Student: The target is a BLUF domain-containing protein from Acinetobacter.

Target sequence: MLQLCYASERIESEQELLQDLSDILSVARKFNKAHQINGVLYYSHGKFFQCLEGEAEVVENLFQSICRDPRHHQVLRFQDATVERPHFSEWSMKYVHKHSEISSLFSRFGLGQFEPHALQQEQLSGFLELLYRLDENQANLASPQGYKQRGYIPYF

Starting minibinder sequence: QSIEEIFEGSEDEEAQEVIDHFYIILDQAGSRAPEVRRELLRIMYEAARTGDYEKAMEKMKKIYREVMAQ

Tutor: All the structures and binding outcomes we discuss are computed, not measured.

Student: The first mutant is E13R/E17W/K61T. Binder E13 forms a salt bridge with target K30, E17 grazes target S26 and R29, and K61 hydrogen-bonds to target Q19. Is this a downgrade from our template, the starting design?

Tutor: Yes, a large predicted downgrade. The binder shifts, R13 and W17 only brush target S26, and T61 grazes target L18. Losing both polar links probably hurts, and arginine is a poor partner for a positive lysine.

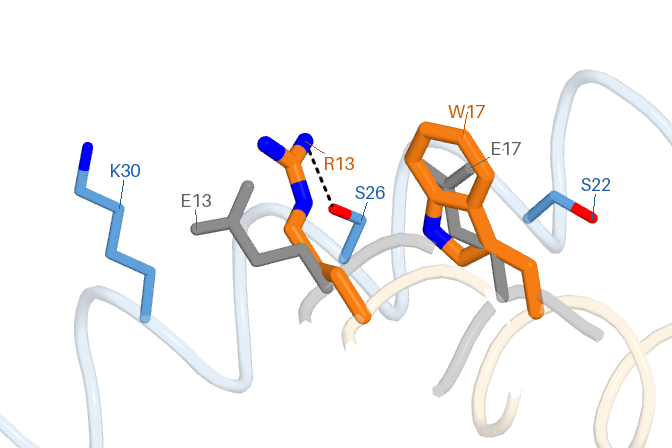
Binder E17W and E13R near target S22, S26 and K30, with old side chains gray, new ones orange and target residues blue. Throughout, dashed lines are the polar contacts of just the one model drawn; the discussion ignores those that don't recur across predictions.

Student: E13L/Y64F changes that same glutamate and a tyrosine resting against target E16 and L18. Worth it?

Tutor: Probably not; predicted binding falls sharply. L13 has no lasting contact, while F64 lies against target L17 and L18. In the shifted pose, binder H21 gains a hydrogen bond to target S22, but contacts with target Y95, K98 and Q19 are lost. The missing salt bridge may contribute again.

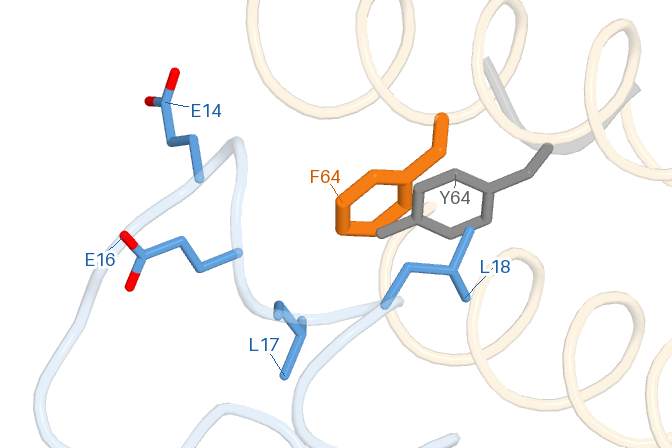
Binder Y64F beside target E14, E16, L17 and L18.

Student: R37E/Y64R replaces that tyrosine and an arginine grazing target F156. Is the effect on affinity positive, negative or null?

Tutor: Strongly negative in the prediction, with no reliable placement of the binder. Charged arginine may be a poor substitute for an aromatic ring against target L18, though R37E could also matter.

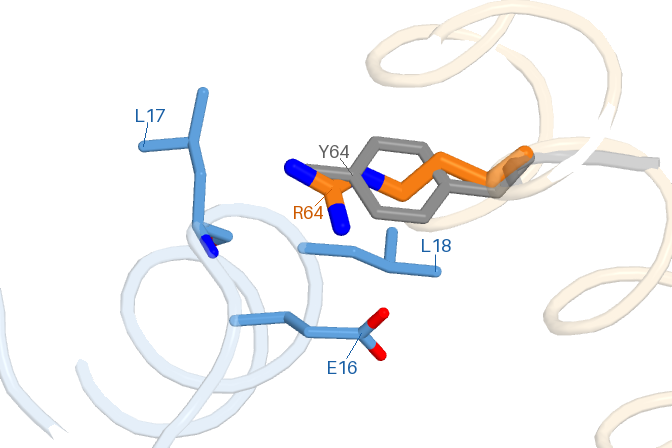
Binder Y64R, overlaid on the template's pose, near target E16, L17 and L18.

Student: Binder H21 leans on target L18, and K61 bonds to target Q19. Say what H21N/K61G does to the interaction.

Tutor: It is predicted to loosen it. The binder shifts, and G61 scarcely reaches target L18, although N21 keeps its packing and hydrogen-bonds to target S22. Glycine's flexibility may destabilize the binder's fourth helix.

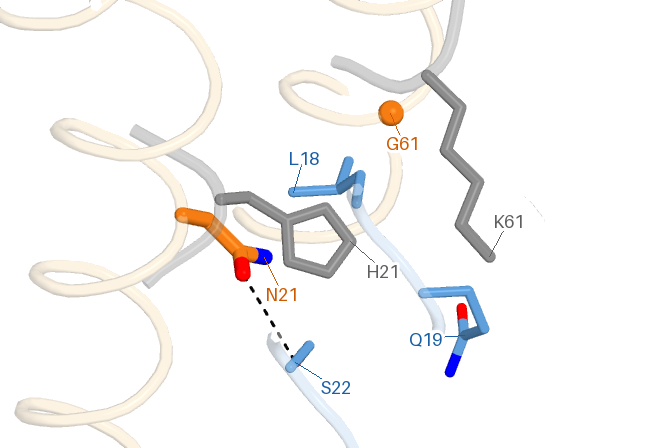
Binder H21N and K61G with target L18, Q19 and S22.

Student: Binder D20 touches target L25 and pairs with target R29, while R65 pairs with target E16. Is it true that D20Y/R65H leaves binding unaffected?

Tutor: No, predicted binding drops steeply, and the pose becomes uncertain. Removing the charged partners of two salt bridges is a plausible cause.

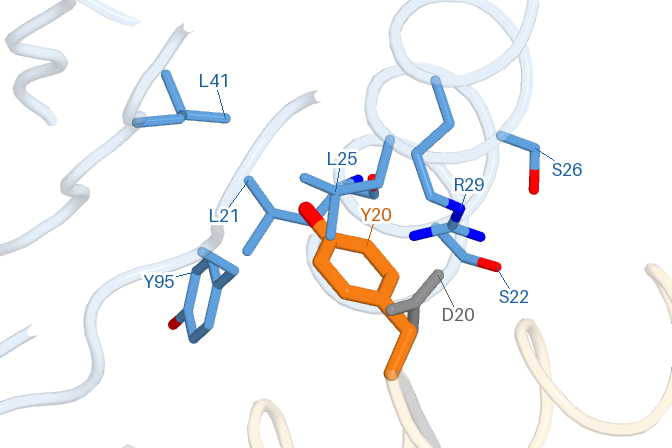
Binder D20Y, overlaid on the template's pose, near target residues including L25 and R29.

Student: In G9R/M57L, neither original residue has a steady target contact. Is it predicted to improve on the template?

Tutor: Yes, an improvement, so it becomes the template. R9 forms a salt bridge with target E90, while L57 stays off the interface. As the pose shifts, binder E5 meets target A142 and the D27 backbone bonds to target K98, though K61 loses its bond to target Q19. The new charge pair probably helps, but neither mutation is tested alone.

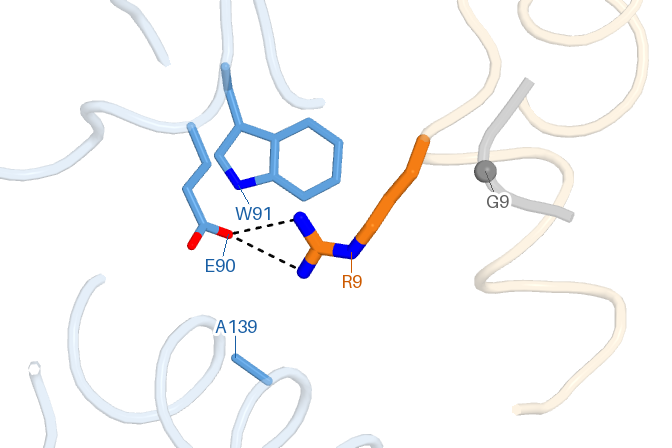
Binder G9R near target E90, W91 and A139, with the old binder overlaid on the new pose.

Student: Binder E5 now touches target A142, D27 hydrogen-bonds to target Y95 and K98, and Y64 covers target E16 and L18. Should E5K/D27R/Y64Q count as a downgrade?

Tutor: Yes, a severe one is predicted, with no dependable pose. Long, positive arginine is unlikely to reproduce aspartate's hydrogen bonds, and glutamine lacks tyrosine's broad packing face.

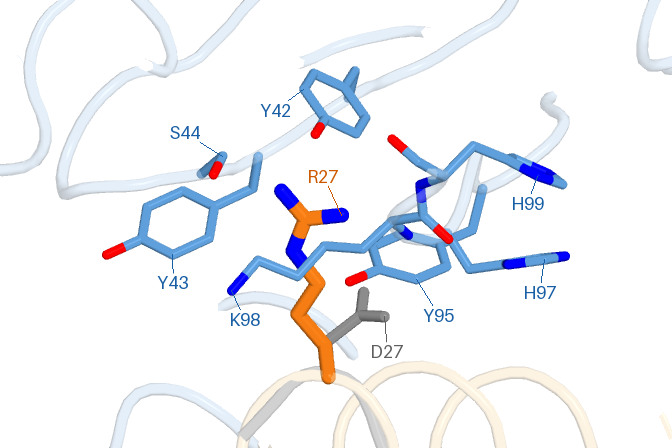
Binder D27R, overlaid on the template's pose, near target residues including Y95, H97 and K98.

Student: I24F/D27E lengthens that aspartate and enlarges an isoleucine nestled among target L18, L21 and Y95. Worth making?

Tutor: Probably not; expected binding plunges, and the binder cannot be placed with confidence. Both mutations preserve chemical character, so the added size may be the trouble.

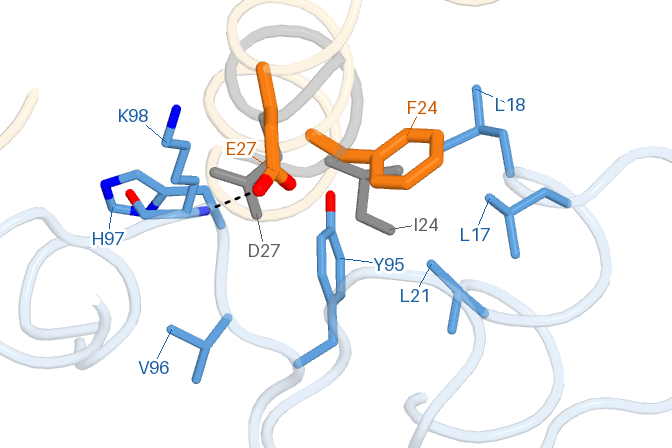
Binder I24F and D27E with target residues including L18, L21, Y95 and K98.

Student: E5N/D20Y alters the residues touching target A142 and target L25 and R29, respectively. Positive, negative or null for affinity?

Tutor: The computed effect is very negative. N5 disengages, while Y20 lies against target L25, M93 and K94 and bonds to the M93 backbone. The binder shifts, and D27 loses contacts with target H97 and K98. Tyrosine's new packing apparently cannot offset those losses and the missing salt bridge.

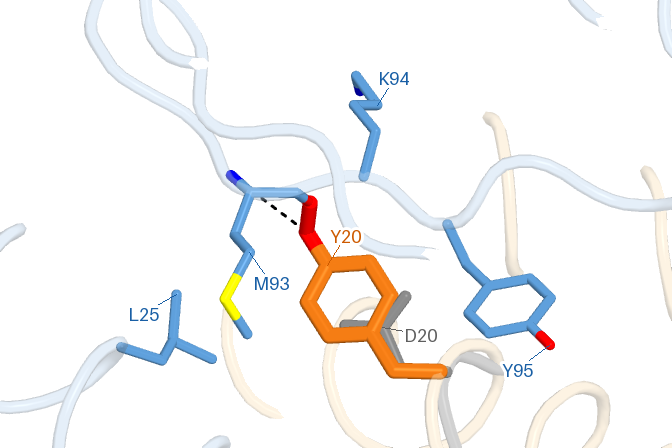
Binder D20Y near target L25, M93, K94 and Y95, with the old binder overlaid on the new pose.

Student: Binder E8 rests on target W91 and pairs with target K94, Y23 lies against target Y95 and H97, and I24 meets target L18, L21 and Y95. What does E8S/Y23Q/I24F do to the interaction?

Tutor: It greatly loosens the modelled interaction, leaving no trustworthy pose. Phenylalanine may again crowd position 24, but a charge and an aromatic ring also disappear elsewhere.

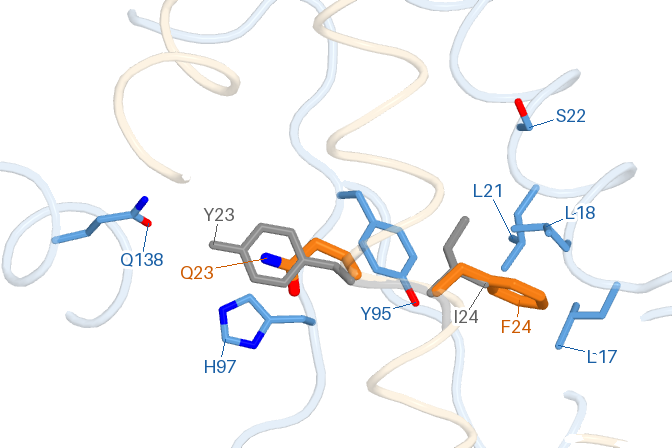
Binder I24F and Y23Q, overlaid on the template's pose, near target residues including L18, L21, Y95 and H97.

Student: E8K/E17L/Y64F changes the partner of target K94, a glutamate now bonded to target S22, and the tyrosine over target L18. Is binding unaffected?

Tutor: No, it is predicted to drop. F64 retains its packing, but K8 only skims target Q138, and binder L17 skims target S22 and S26. The pose shifts, separating E5 from target A142. Repulsion between K8 and target K94 may contribute.

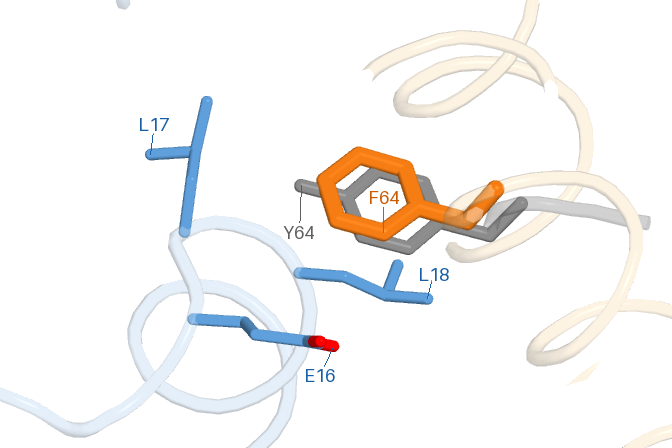
Binder Y64F beside target E16, L17 and L18.

Student: Binder E5 touches target A142, D27 engages target Y95, H97 and K98, and K61 now just brushes target L18 and Q19. Would E5L/D27S/K61H be an improvement?

Tutor: No, a big predicted step backward. In a shifted pose, H61 settles against target L18, but L5 and S27 hold no steady contacts. Serine is probably too short to sustain aspartate's network, and it lacks the charge.

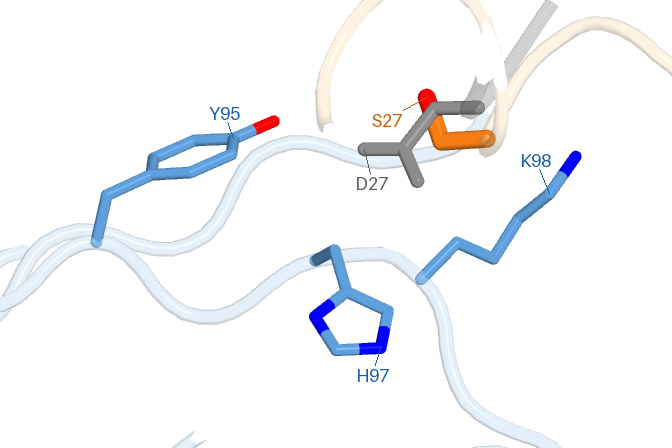
Binder D27S with target Y95, H97 and K98.

Student: Binder Q1 has no steady partner, R9 pairs with target E90, and Y23 contacts target Y95 and H97. Is Q1M/R9E/Y23F a downgrade?

Tutor: Yes, a major one by prediction. The binder docks differently, with E9 pairing with target K98, F23 against target L21, M93 and Y95, and M1 still free. Repulsion between E9 and target E90 may encourage the move.

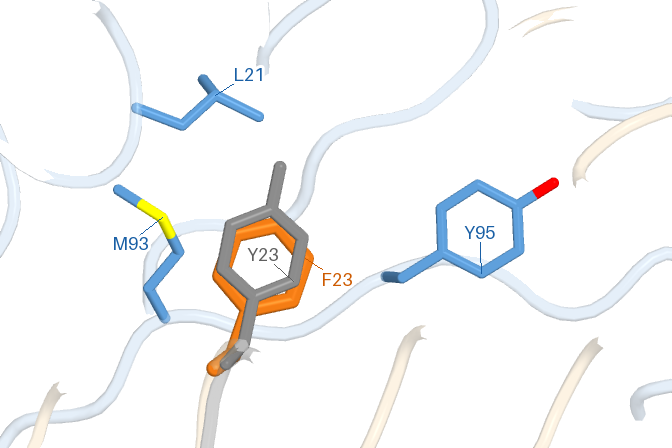
Binder Y23F near target L21, M93 and Y95, with the old binder overlaid on the new pose.

Student: E14K/I19A/L57K changes three residues without stable target contacts. Worth it?

Tutor: Probably, yes. A gain in binding is predicted, and this becomes the template. The new residues also stay off the target, but R9 now rests on target W91, E17 bonds to target S26, and K61 regains its bond to target Q19. The effect seems indirect; the contacts do not reveal its cause.

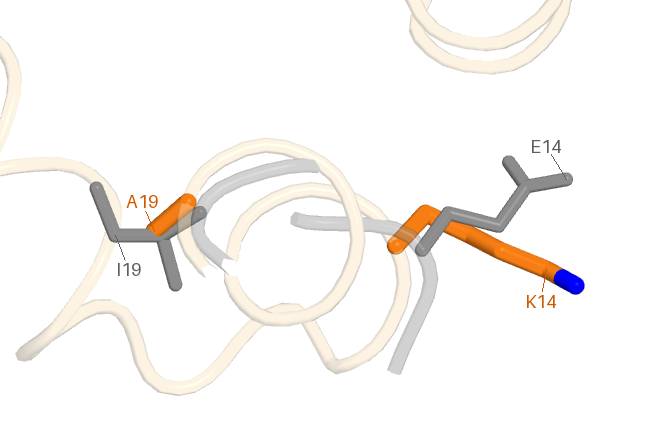
Binder E14K and I19A, with no target residue close enough to draw.

Student: E5R/E17R/I24S changes the contact with target A142, that bond to target S26, and the isoleucine among target L18, L21 and Y95. Say what happens to the interaction.

Tutor: It is predicted to loosen drastically. R5 bonds to the backbone of target Q138, and R17 bonds to target S22 and S26 and pairs with target D23. However, S24 hardly reaches its hydrophobic neighbors, and E8 lets go of target W91 and K94. Extra polar contacts, here and elsewhere, apparently cannot compensate.

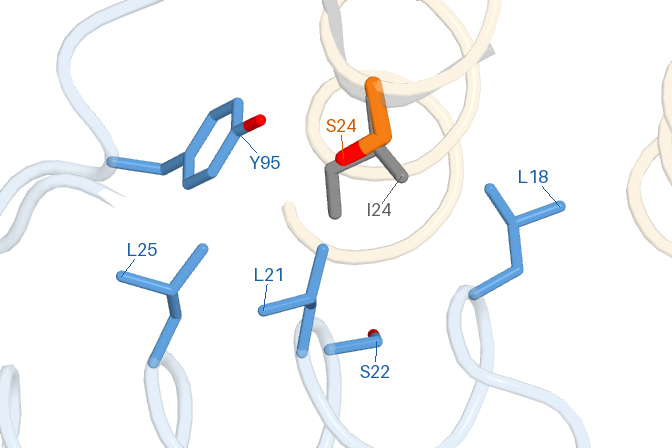
Binder I24S with target L18, L21, S22, L25 and Y95.

Student: E8F/I24W/R65V replaces that isoleucine and the salt-bridge partners of target K94 and E16. Is it true that binding holds?

Tutor: No, computed binding falls heavily, and no convincing pose emerges. Tryptophan may overfill the space at position 24, while the other mutations remove two complementary charges.

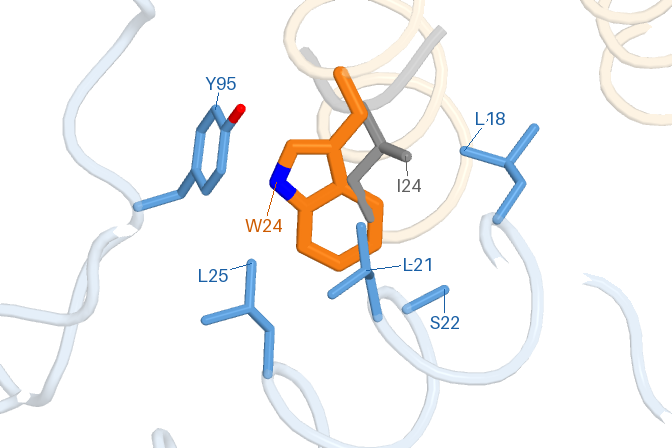
Binder I24W with target L18, L21, S22, L25 and Y95.

Student: Binder E5 touches target A142, R9 engages target E90 and W91, and R65 pairs with target E16. Does E5D/R9K/R65K improve on the template?

Tutor: No, it is a predicted step backward. The pose shifts, and all three new residues lack steady contacts. E8 also loses its partners, although Q16 gains a bond to target R29. Every charge is preserved, so reach and hydrogen-bond geometry probably matter too.

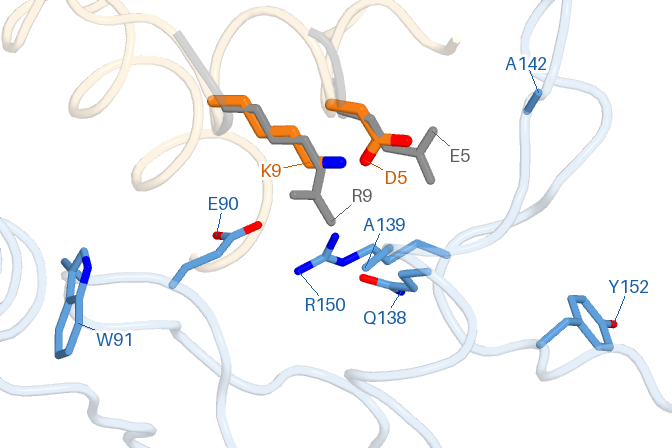
Binder R9K and E5D near target residues including E90, W91 and A142.

Student: Which design is best overall?

Tutor: The one carrying G9R/E14K/I19A/M57K, with position 57 having passed through leucine. It is predicted to bind far better than the start, with a confidently modelled interface.

Final sequence: QSIEEIFERSEDEKAQEVADHFYIILDQAGSRAPEVRRELLRIMYEAARTGDYEKAKEKMKKIYREVMAQ

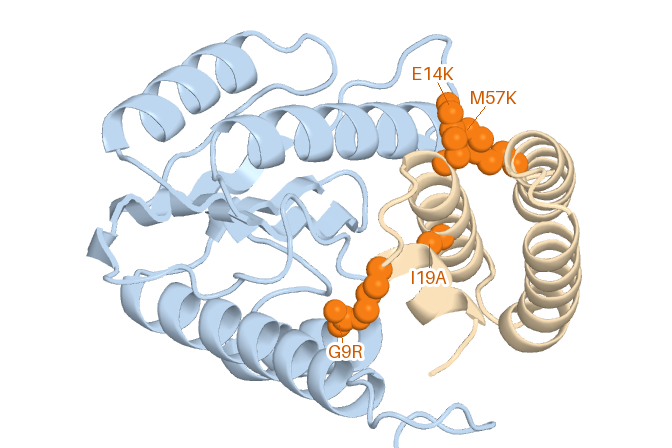
The final complex, with the target pale blue, the binder pale orange and side chains that differ from the start as orange spheres.

Student: What does this target want from a binder?

Tutor: The mutations come in groups, so individual roles are inferences. The predictions favor a snug center, with binder H21, I24, I25 and Y64 around target L18, and Y23 against target Y95 and H97. Position 24 seems to need a medium-sized hydrophobic side chain, and position 27 a short acidic one that bonds to target Y95.

Around that center, they favor complementary charges: acidic E8, E13 and D20 facing target K94, K30 and R29, and arginines 9 and 65 facing target E90 and E16. Binder E17 and K61 add hydrogen bonds to target S26 and Q19. The predictions argue against removing or reversing the paired charges, resizing positions 24 and 27, putting glycine at helical position 61, or assuming that lysine can stand in for arginine.